Target, the immunity protein Imm6 from Eubacteriales: MEFINNITIRARVAFYLAVAQKAFEGLSENDQGYLQADEALKQCWNWLKGKNISGDELCEYLENERDTGLMVYSSFVQGDPVKEPIWITIITALMYTIWQAYQIENEKYLPESIEQVDEGTIDILIEYAKKCANYDEHWIKLLENYLLEKYRTTNMNEVGIAILKDEIMGIR

Starting design, an 82-residue minibinder: MVTLEEIREEAKKEILEKAEKNSNDPEKVDKLAEKLEKFFSSSGSKTEEEVSDLAKALKEVGISLFEFPSTLMQLIFKAKDQ

Structure prediction before any mutation:
Amino acid sequence: MEFINNITIRARVAFYLAVAQKAFEGLSENDQGYLQADEALKQCWNWLKGKNISGDELCEYLENERDTGLMVYSSFVQGDPVKEPIWITIITALMYTIWQAYQIENEKYLPESIEQVDEGTIDILIEYAKKCANYDEHWIKLLENYLLEKYRTTNMNEVGIAILKDEIMGIR
Amino acid sequence: MVTLEEIREEAKKEILEKAEKNSNDPEKVDKLAEKLEKFFSSSGSKTEEEVSDLAKALKEVGISLFEFPSTLMQLIFKAKDQ
């Protein structure tokens, strides 16, 4: 995704979260881990709008010693061709948000689960989002153009200004 | 091109290798291998009993339940570079 290299850090995270939020609409309260996925996404959006949430705090939503992280709940859908892509998309977006939080914090040591994240991770996000029944390529293109127009940068390390969920999810 | 099923098979191998390093009891490792194959033999969402059964087998060899999906995600990310 060429556009990702020309927008701020926060705008890149906003793209991931928007794609994941659309995938999350394919879940219902009957899905194991629904409430946990909802809360994880809410905290990622809170981080994006400038709330003081650390990479460590976000990482607790991914995996923790209480087995309440999204990694554990994804086990309920392993091999499910409808649900597994939804969970991979959401988890990928959470992992990217955590990775950027650690980068901004100048964290020296990344959790093993986060070490593989990089800007090429966008290809994984899109690969699995496309497998979700509610994937909307037209809306994704509108989002790309919106972010390029409003949050353009020549410096990929520019954090950018805070971004609100309603701004992003409301584009038409 | 590497499929998600091929990646899942590699994740099973990595988890079993870790189990062999963690445990001196080959029966526990063989039991885990059997549970992993059974866990993926059906399509669709897993029941709480199926997940709990796998978690017990993992715990007996010192592996937390989240480590399998975490390994799978790491391999998915690595396959992007191939």
């Amino acid at each position: 995704m060429e556009f990702i290299n020309n927008i701020t850090i926060r705008a890149r995270v906003a793209f991931y979260l928007a794609v994941a939020q659309k995938a999350f609409e394919g879940l219902s309260e009957n899905d194991q881990g629904y409430l946990q996925a909802d809360e994880a996404l809410k905290q990622c959006w809170n981080w994006l709008k400038g709330k003081n949430i650390s990479g460590d705090e976000l990482c607790e939503y991914l995996e923790n010693e209480r087995d309440t992280g999204l990694m554990v709940y994804s086990s309920f859908v392993q091999g499910d061709p409808v649900k597994e892509p939804i969970w991979i998309t959401i988890i990928t977006a959470l992992m990217y948000t955590i990775w950027q939080a650690y980068q901004i914090e100048n964290e020296k040591y990344l959790p093993e689960s986060i070490e593989q994240v990089d800007e090429g991770t966008i290809d994984i996000l899109i690969e699995y989002a496309k497998k979700c029944a509610n994937y909307d390529e037209h809306w994704i293109k509108l989002l790309e153009n919106y972010l390029l127009e409003k949050y353009r940068t020549t410096n990929m390390n520019e954090v950018g200004i805070a971004i609100l969920k309603d701004e992003i999810m409301g584009i038409r | 091109m590497v499929t998600l099923e091929e990646i899942r098979e590699e994740a099973k191998k990595e988890i079993l290798e870790k189990a062999e390093k963690n445990s001196n009891d080959p029966e526990k490792v063989d039991k885990l291998a059997e549970k992993l194959e059974k866990f993926f033999s059906s399509s669709g969402s897993k029941t709480e009993e199926e997940v709990s059964d796998l978690a017990k087998a993992l715990k007996e060899v010192g592996i937390s339940l989240f480590e399998f999906p975490s390994t799978l995600m790491q391999l998915i990310f690595k396959a992007k570079d191939q």

The site combined a hydrophobic helical surface of Imm6 (M71, I88, I91, M95, I124), a stretch from F76 to D80, and an acidic rim (E63, E84, E112, D118). The binder faced it mainly with helix 4. Nothing was measured in the lab: every structure was computed, and every effect was judged from the modelled interface. Each mutant was built on the template, the best design so far, and substitutions always name binder residues.

The first mutant combined F66Y, F68N, F77Y and K78E. F66 had rested on target E63, F68 had grazed target Q78, F77 had filled a patch around target M95 and I124, and K78 had leaned on target Q116. Predicted affinity fell steeply, and no reliable pose emerged. A new carboxylate near the acidic rim may have contributed.

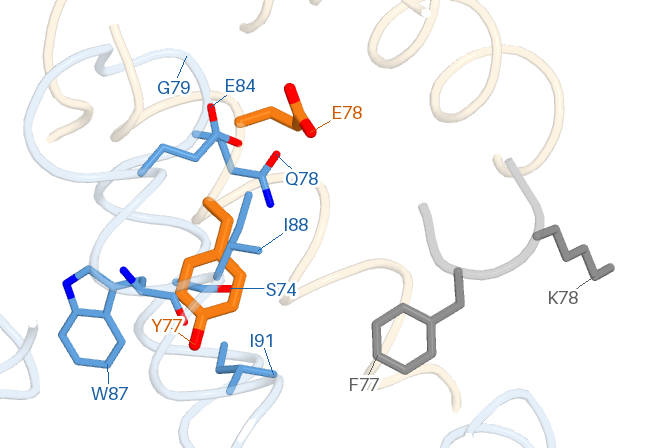
F77Y and K78E overlaid on the template's pose near target Q78, E84 and I88, with old side chains gray, new ones orange and target residues blue. Throughout, dashed lines are the polar contacts of just the one model drawn; the text goes by what most predictions agree on, which may be fewer bonds.

Next came F39L and Q74I. F39, in helix 2, had packed against target Q78, while Q74 had brushed target E112, S113 and Q116. The pair greatly weakened predicted binding, leaving the complex uncertain. Isoleucine cannot hydrogen-bond through its side chain, so it may have suited those polar neighbours poorly.

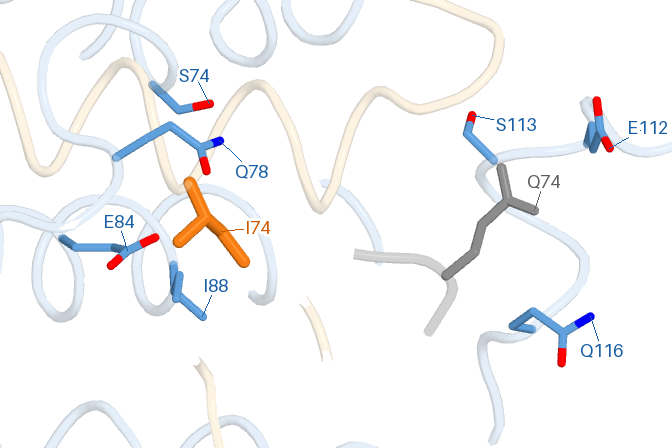
Q74I overlaid on the template's pose, with target E112, S113 and Q116.

F39L returned with K46Q, E48D and S70T. Besides F39's contact with target Q78, the template had K46 and E48 against target F76, and S70 against target M71. Per the model, these changes probably lowered affinity sharply. With no trustworthy pose, the cause stayed unclear.

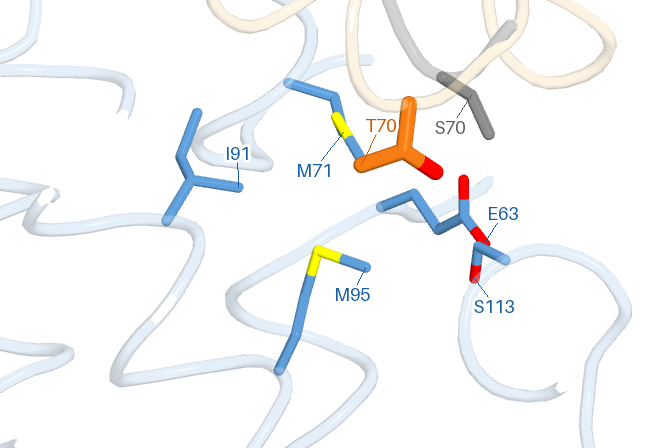
S70T overlaid on the template's pose, with target E63, M71 and S113.

R8P, S45K, V51T and K80L followed. R8 and K80 had formed salt bridges with target E84 and D118, S45 had hydrogen-bonded to target D80, and V51 had touched target F76. Against the template, expected affinity dropped far, and the binder found no dependable placement. Losing both bridging charges and putting proline into helix 1 were plausible causes.

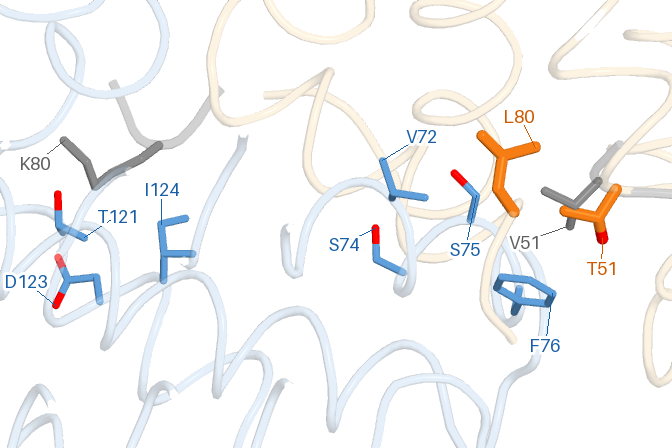
K80L and V51T overlaid on the template's pose, with target F76, T121 and I124.

Another mutant carried L4M, F40H, K46Q and F66S. L4 had skimmed target E84, I88 and Y128; F40, K46 and F66 had met target Q78, F76 and E63, respectively. Its predicted affinity declined. M4 packed on target Y128, and Q46 kept the backbone hydrogen bond to target F76, which needs no particular side chain. However, H40 made no stable contact and S66 only faint ones, suggesting that lost aromatic packing mattered.

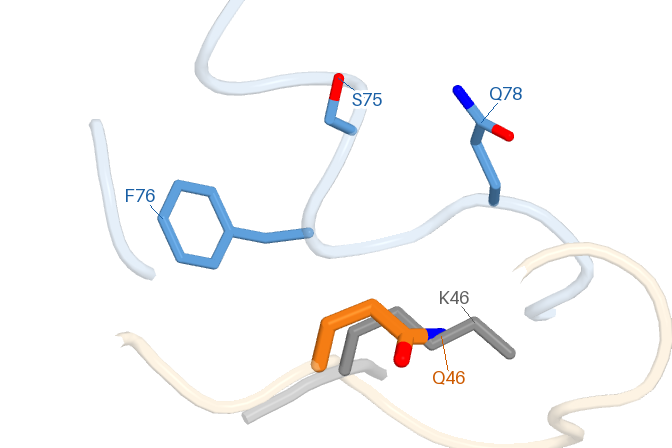
K46Q beside target S75, F76 and Q78.

R8Y, S70L, M73F and F77L altered the salt bridge to target E84, the contact with target M71, and both residues lying on target M95. Together they weakened modelled binding severely, and no convincing pose remained. Tyrosine could not replace arginine's charge, but the blame could not be apportioned.

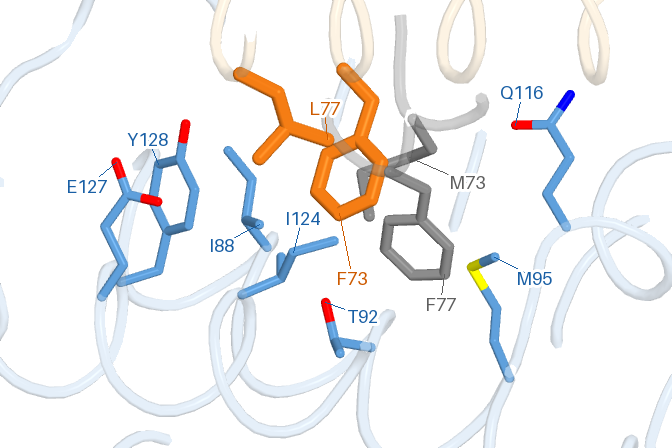
M73F and F77L with target I88, M95 and I124.

E48L and F77N replaced a glutamate lying on target F76 and the ring in the M95 patch. The model suggested a large loss of affinity and could not place the binder reliably. A small polar amide was probably a poor match for that greasy patch.

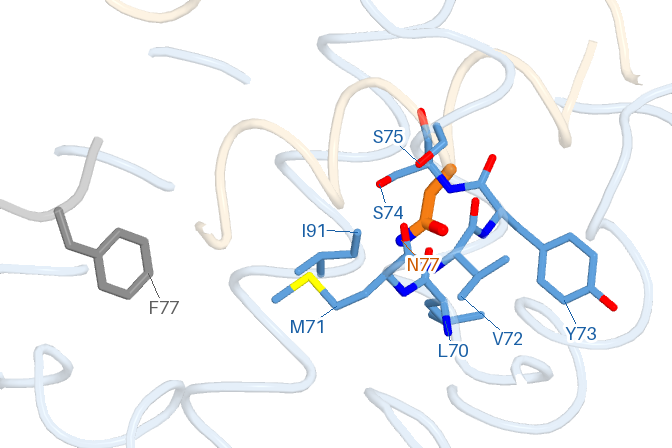
F77N overlaid on the template's pose, with target M71, S74 and I91.

F39L, F66L, F68M and F77Y exchanged phenylalanines that had touched target Q78 (F39 and, lightly, F68), E63 (F66) and the M95 patch (F77). Relative to the template, predicted affinity was far lower, with no credible pose. F39L had now appeared in three such mutants, though never alone.

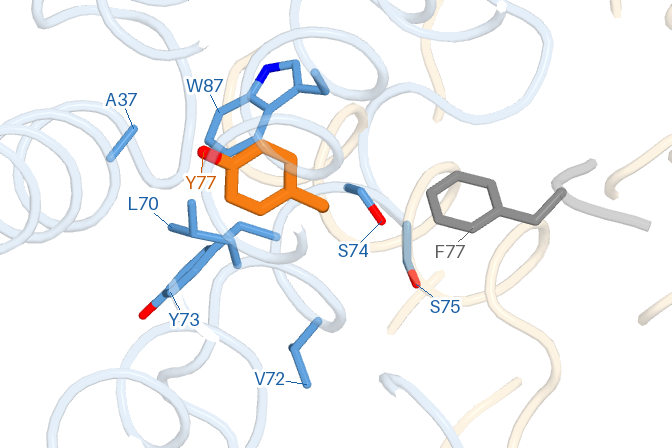
F77Y overlaid on the template's pose, with target V72, S74 and W87.

L4F and V51S changed a residue just reaching target E84, I88 and Y128 and one packed on target F76. This mutant's computed affinity declined steeply. F4 packed on target E84 and I88, and S51 still met target F76, but binder E48 lost that ring. Serine may have supported this corner less well than valine, though the contacts hardly explained so large a drop.

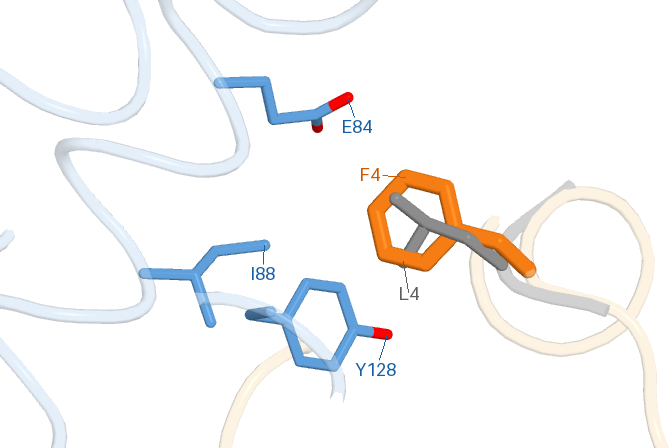
L4F beside target E84, I88 and Y128.

S45E and T47M lay in the loop where S45 had hydrogen-bonded to target D80 and T47 had grazed target F76. They greatly weakened predicted binding and left the pose unresolved. Glutamate would lose serine's hydroxyl and might repel the aspartate.

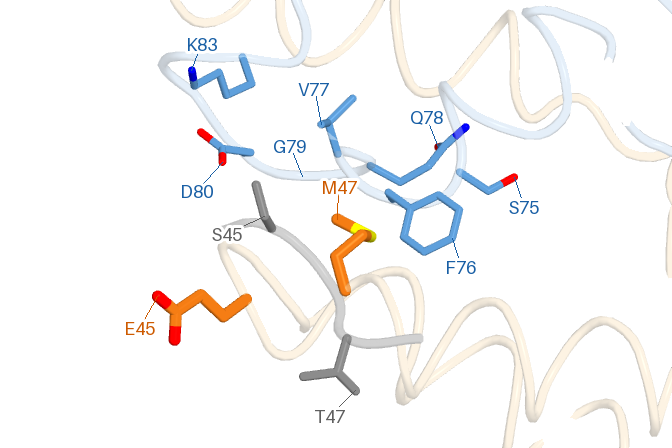
S45E and T47M overlaid on the template's pose, with target F76, D80 and K83.

V51Y and F77Y put tyrosines where the template had touched target F76 and the M95 patch. By the model's estimate, affinity probably fell a long way. Y51 reached target V72, S75 and F76, and Y77 added a hydrogen bond to target T92. Yet binder F39, M73 and I76 lost target Q78, M95 and Y128, respectively. The extra bulk may have displaced neighbouring packing.

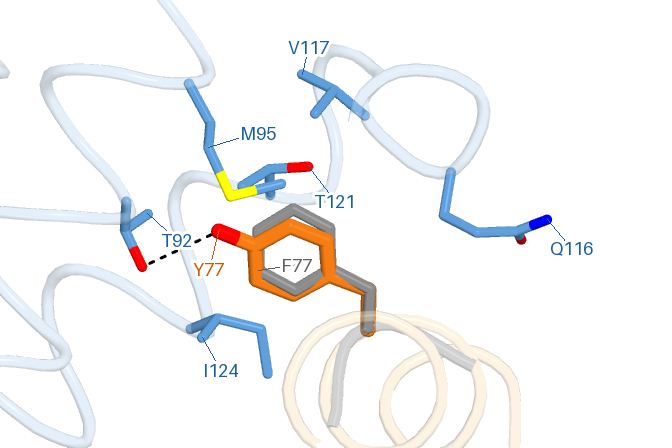
F77Y among target T92, M95, Q116 and I124.

V51R, S70D, L72I and K80M came next. V51 and S70 had touched target F76 and M71, L72 had brushed target Q78 and E84, and K80 had paired with target D118. Compared with the template, expected affinity was much lower and the pose indeterminate. Adding an acid and removing a lysine along helix 4 probably suited the acidic rim badly.

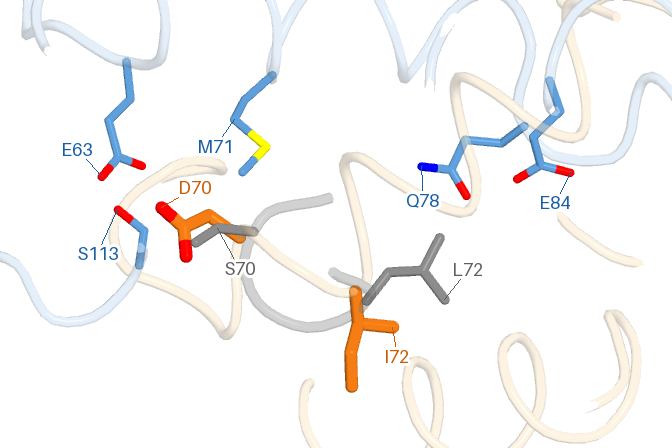
S70D and L72I overlaid on the template's pose, with target E63, M71 and Q78.

F66Y, S70K, L72F and F77L changed the residues facing target E63, M71, Q78 and the M95 patch, respectively. Predicted affinity improved, and this mutant became the template. Y66 hydrogen-bonded to the backbone of target N64, T68 and G69, K70 formed a salt bridge with target E112, and F72 packed on target Q78. L77 retained target M95, Q116 and I124, while binder Q74 and K80 gained hydrogen bonds to the target backbone. Better polar pairing was the likely reason, though no substitution was isolated. F66Y and F77L had each appeared in a poor mutant, so their company evidently mattered.

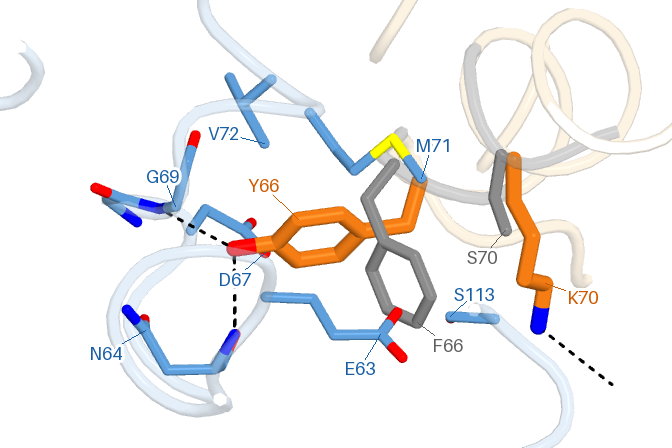
F66Y and S70K with target E63, N64, T68, G69 and S113.

On this template, P69M and M73F replaced a proline touching target M71 and a methionine lying on target M71, I88, I91 and M95. They strengthened predicted binding, and both were carried forward. M69 extended to target S74, S75 and Q78, while F73 held target M71, I88 and I91 and traded M95 for S74. Binder F39 regained target Q78, lost in the previous step, although Y66 let go of target N64. Fuller packing, and perhaps a more regular helix without proline, could explain the gain.

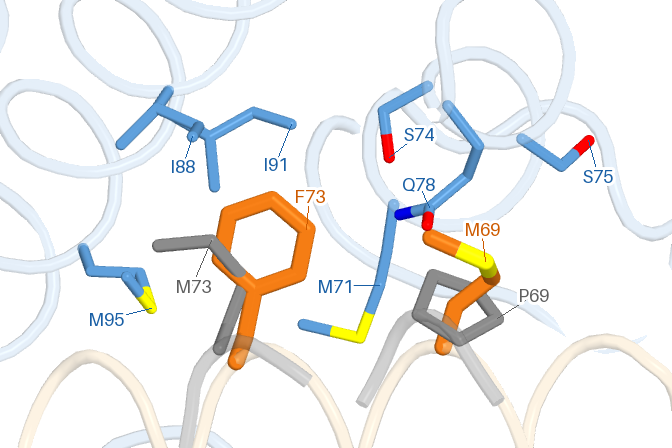
M73F and P69M with target M71, S74, S75, I88 and I91.

F39Y, F72L, F73Q and I76M then altered two rings on target Q78, the ring on target I88 and I91, and an isoleucine on target I88. The model indicated that affinity probably dropped sharply. Y39 hydrogen-bonded to the backbone of target S75, and M76 reached target I124 and Y128. But L72 scarcely met target Q78, and Q73 lost target I88 and I91. The new contacts apparently could not repay the lost aromatic packing.

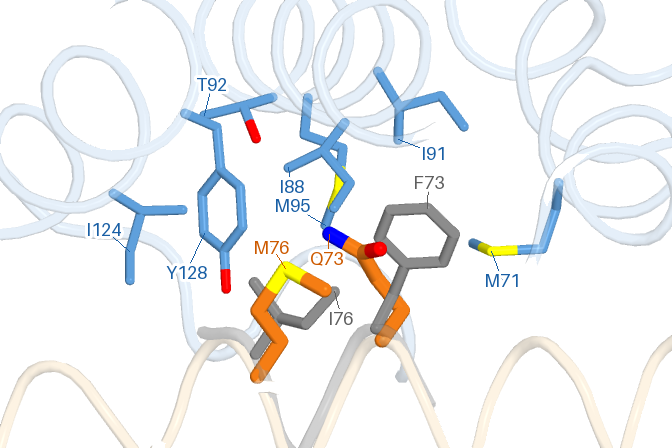
F73Q and I76M with target M71, I88, I91 and I124.

The best design, which had a confidently modelled interface, was therefore the start plus F66Y, P69M, S70K, L72F, M73F and F77L: MVTLEEIREEAKKEILEKAEKNSNDPEKVDKLAEKLEKFFSSSGSKTEEEVSDLAKALKEVGISLYEFMKTFFQLILKAKDQ

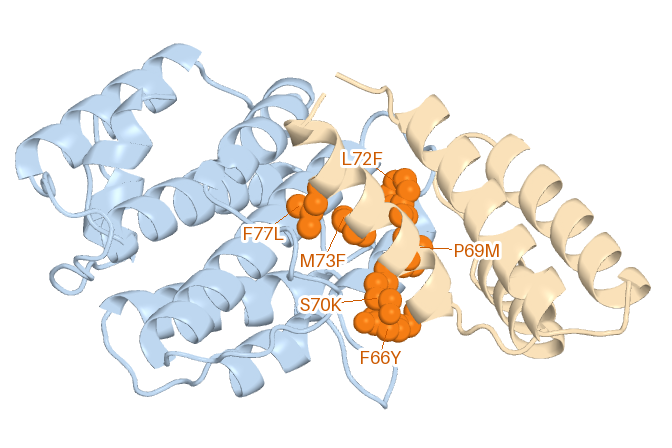
The final complex, with the target pale blue, the binder pale orange and the changed side chains as orange spheres.

For this target, the predictions favored a hydrophobic face on binder helix 4: M69 and F73 over target M71, F73 and I76 on target I88, and L77 on target M95. They favored aromatic rings at binder 39, 40 and 72 around target Q78, and tyrosine at 66 beside target E63. At the rim, binder R8, K70 and K80 answered target E84, E112 and D118. Binder S45 hydrogen-bonded to target D80, while K46, E48 and V51 held target F76.

The predictions disfavored mutants with polar residues at binder 73 or 77, acids at 45, 70 or 78, uncharged residues at 8 or 80, or any tested replacement of F39 or V51. Because substitutions always came in groups, these preferences describe combinations more firmly than single residues.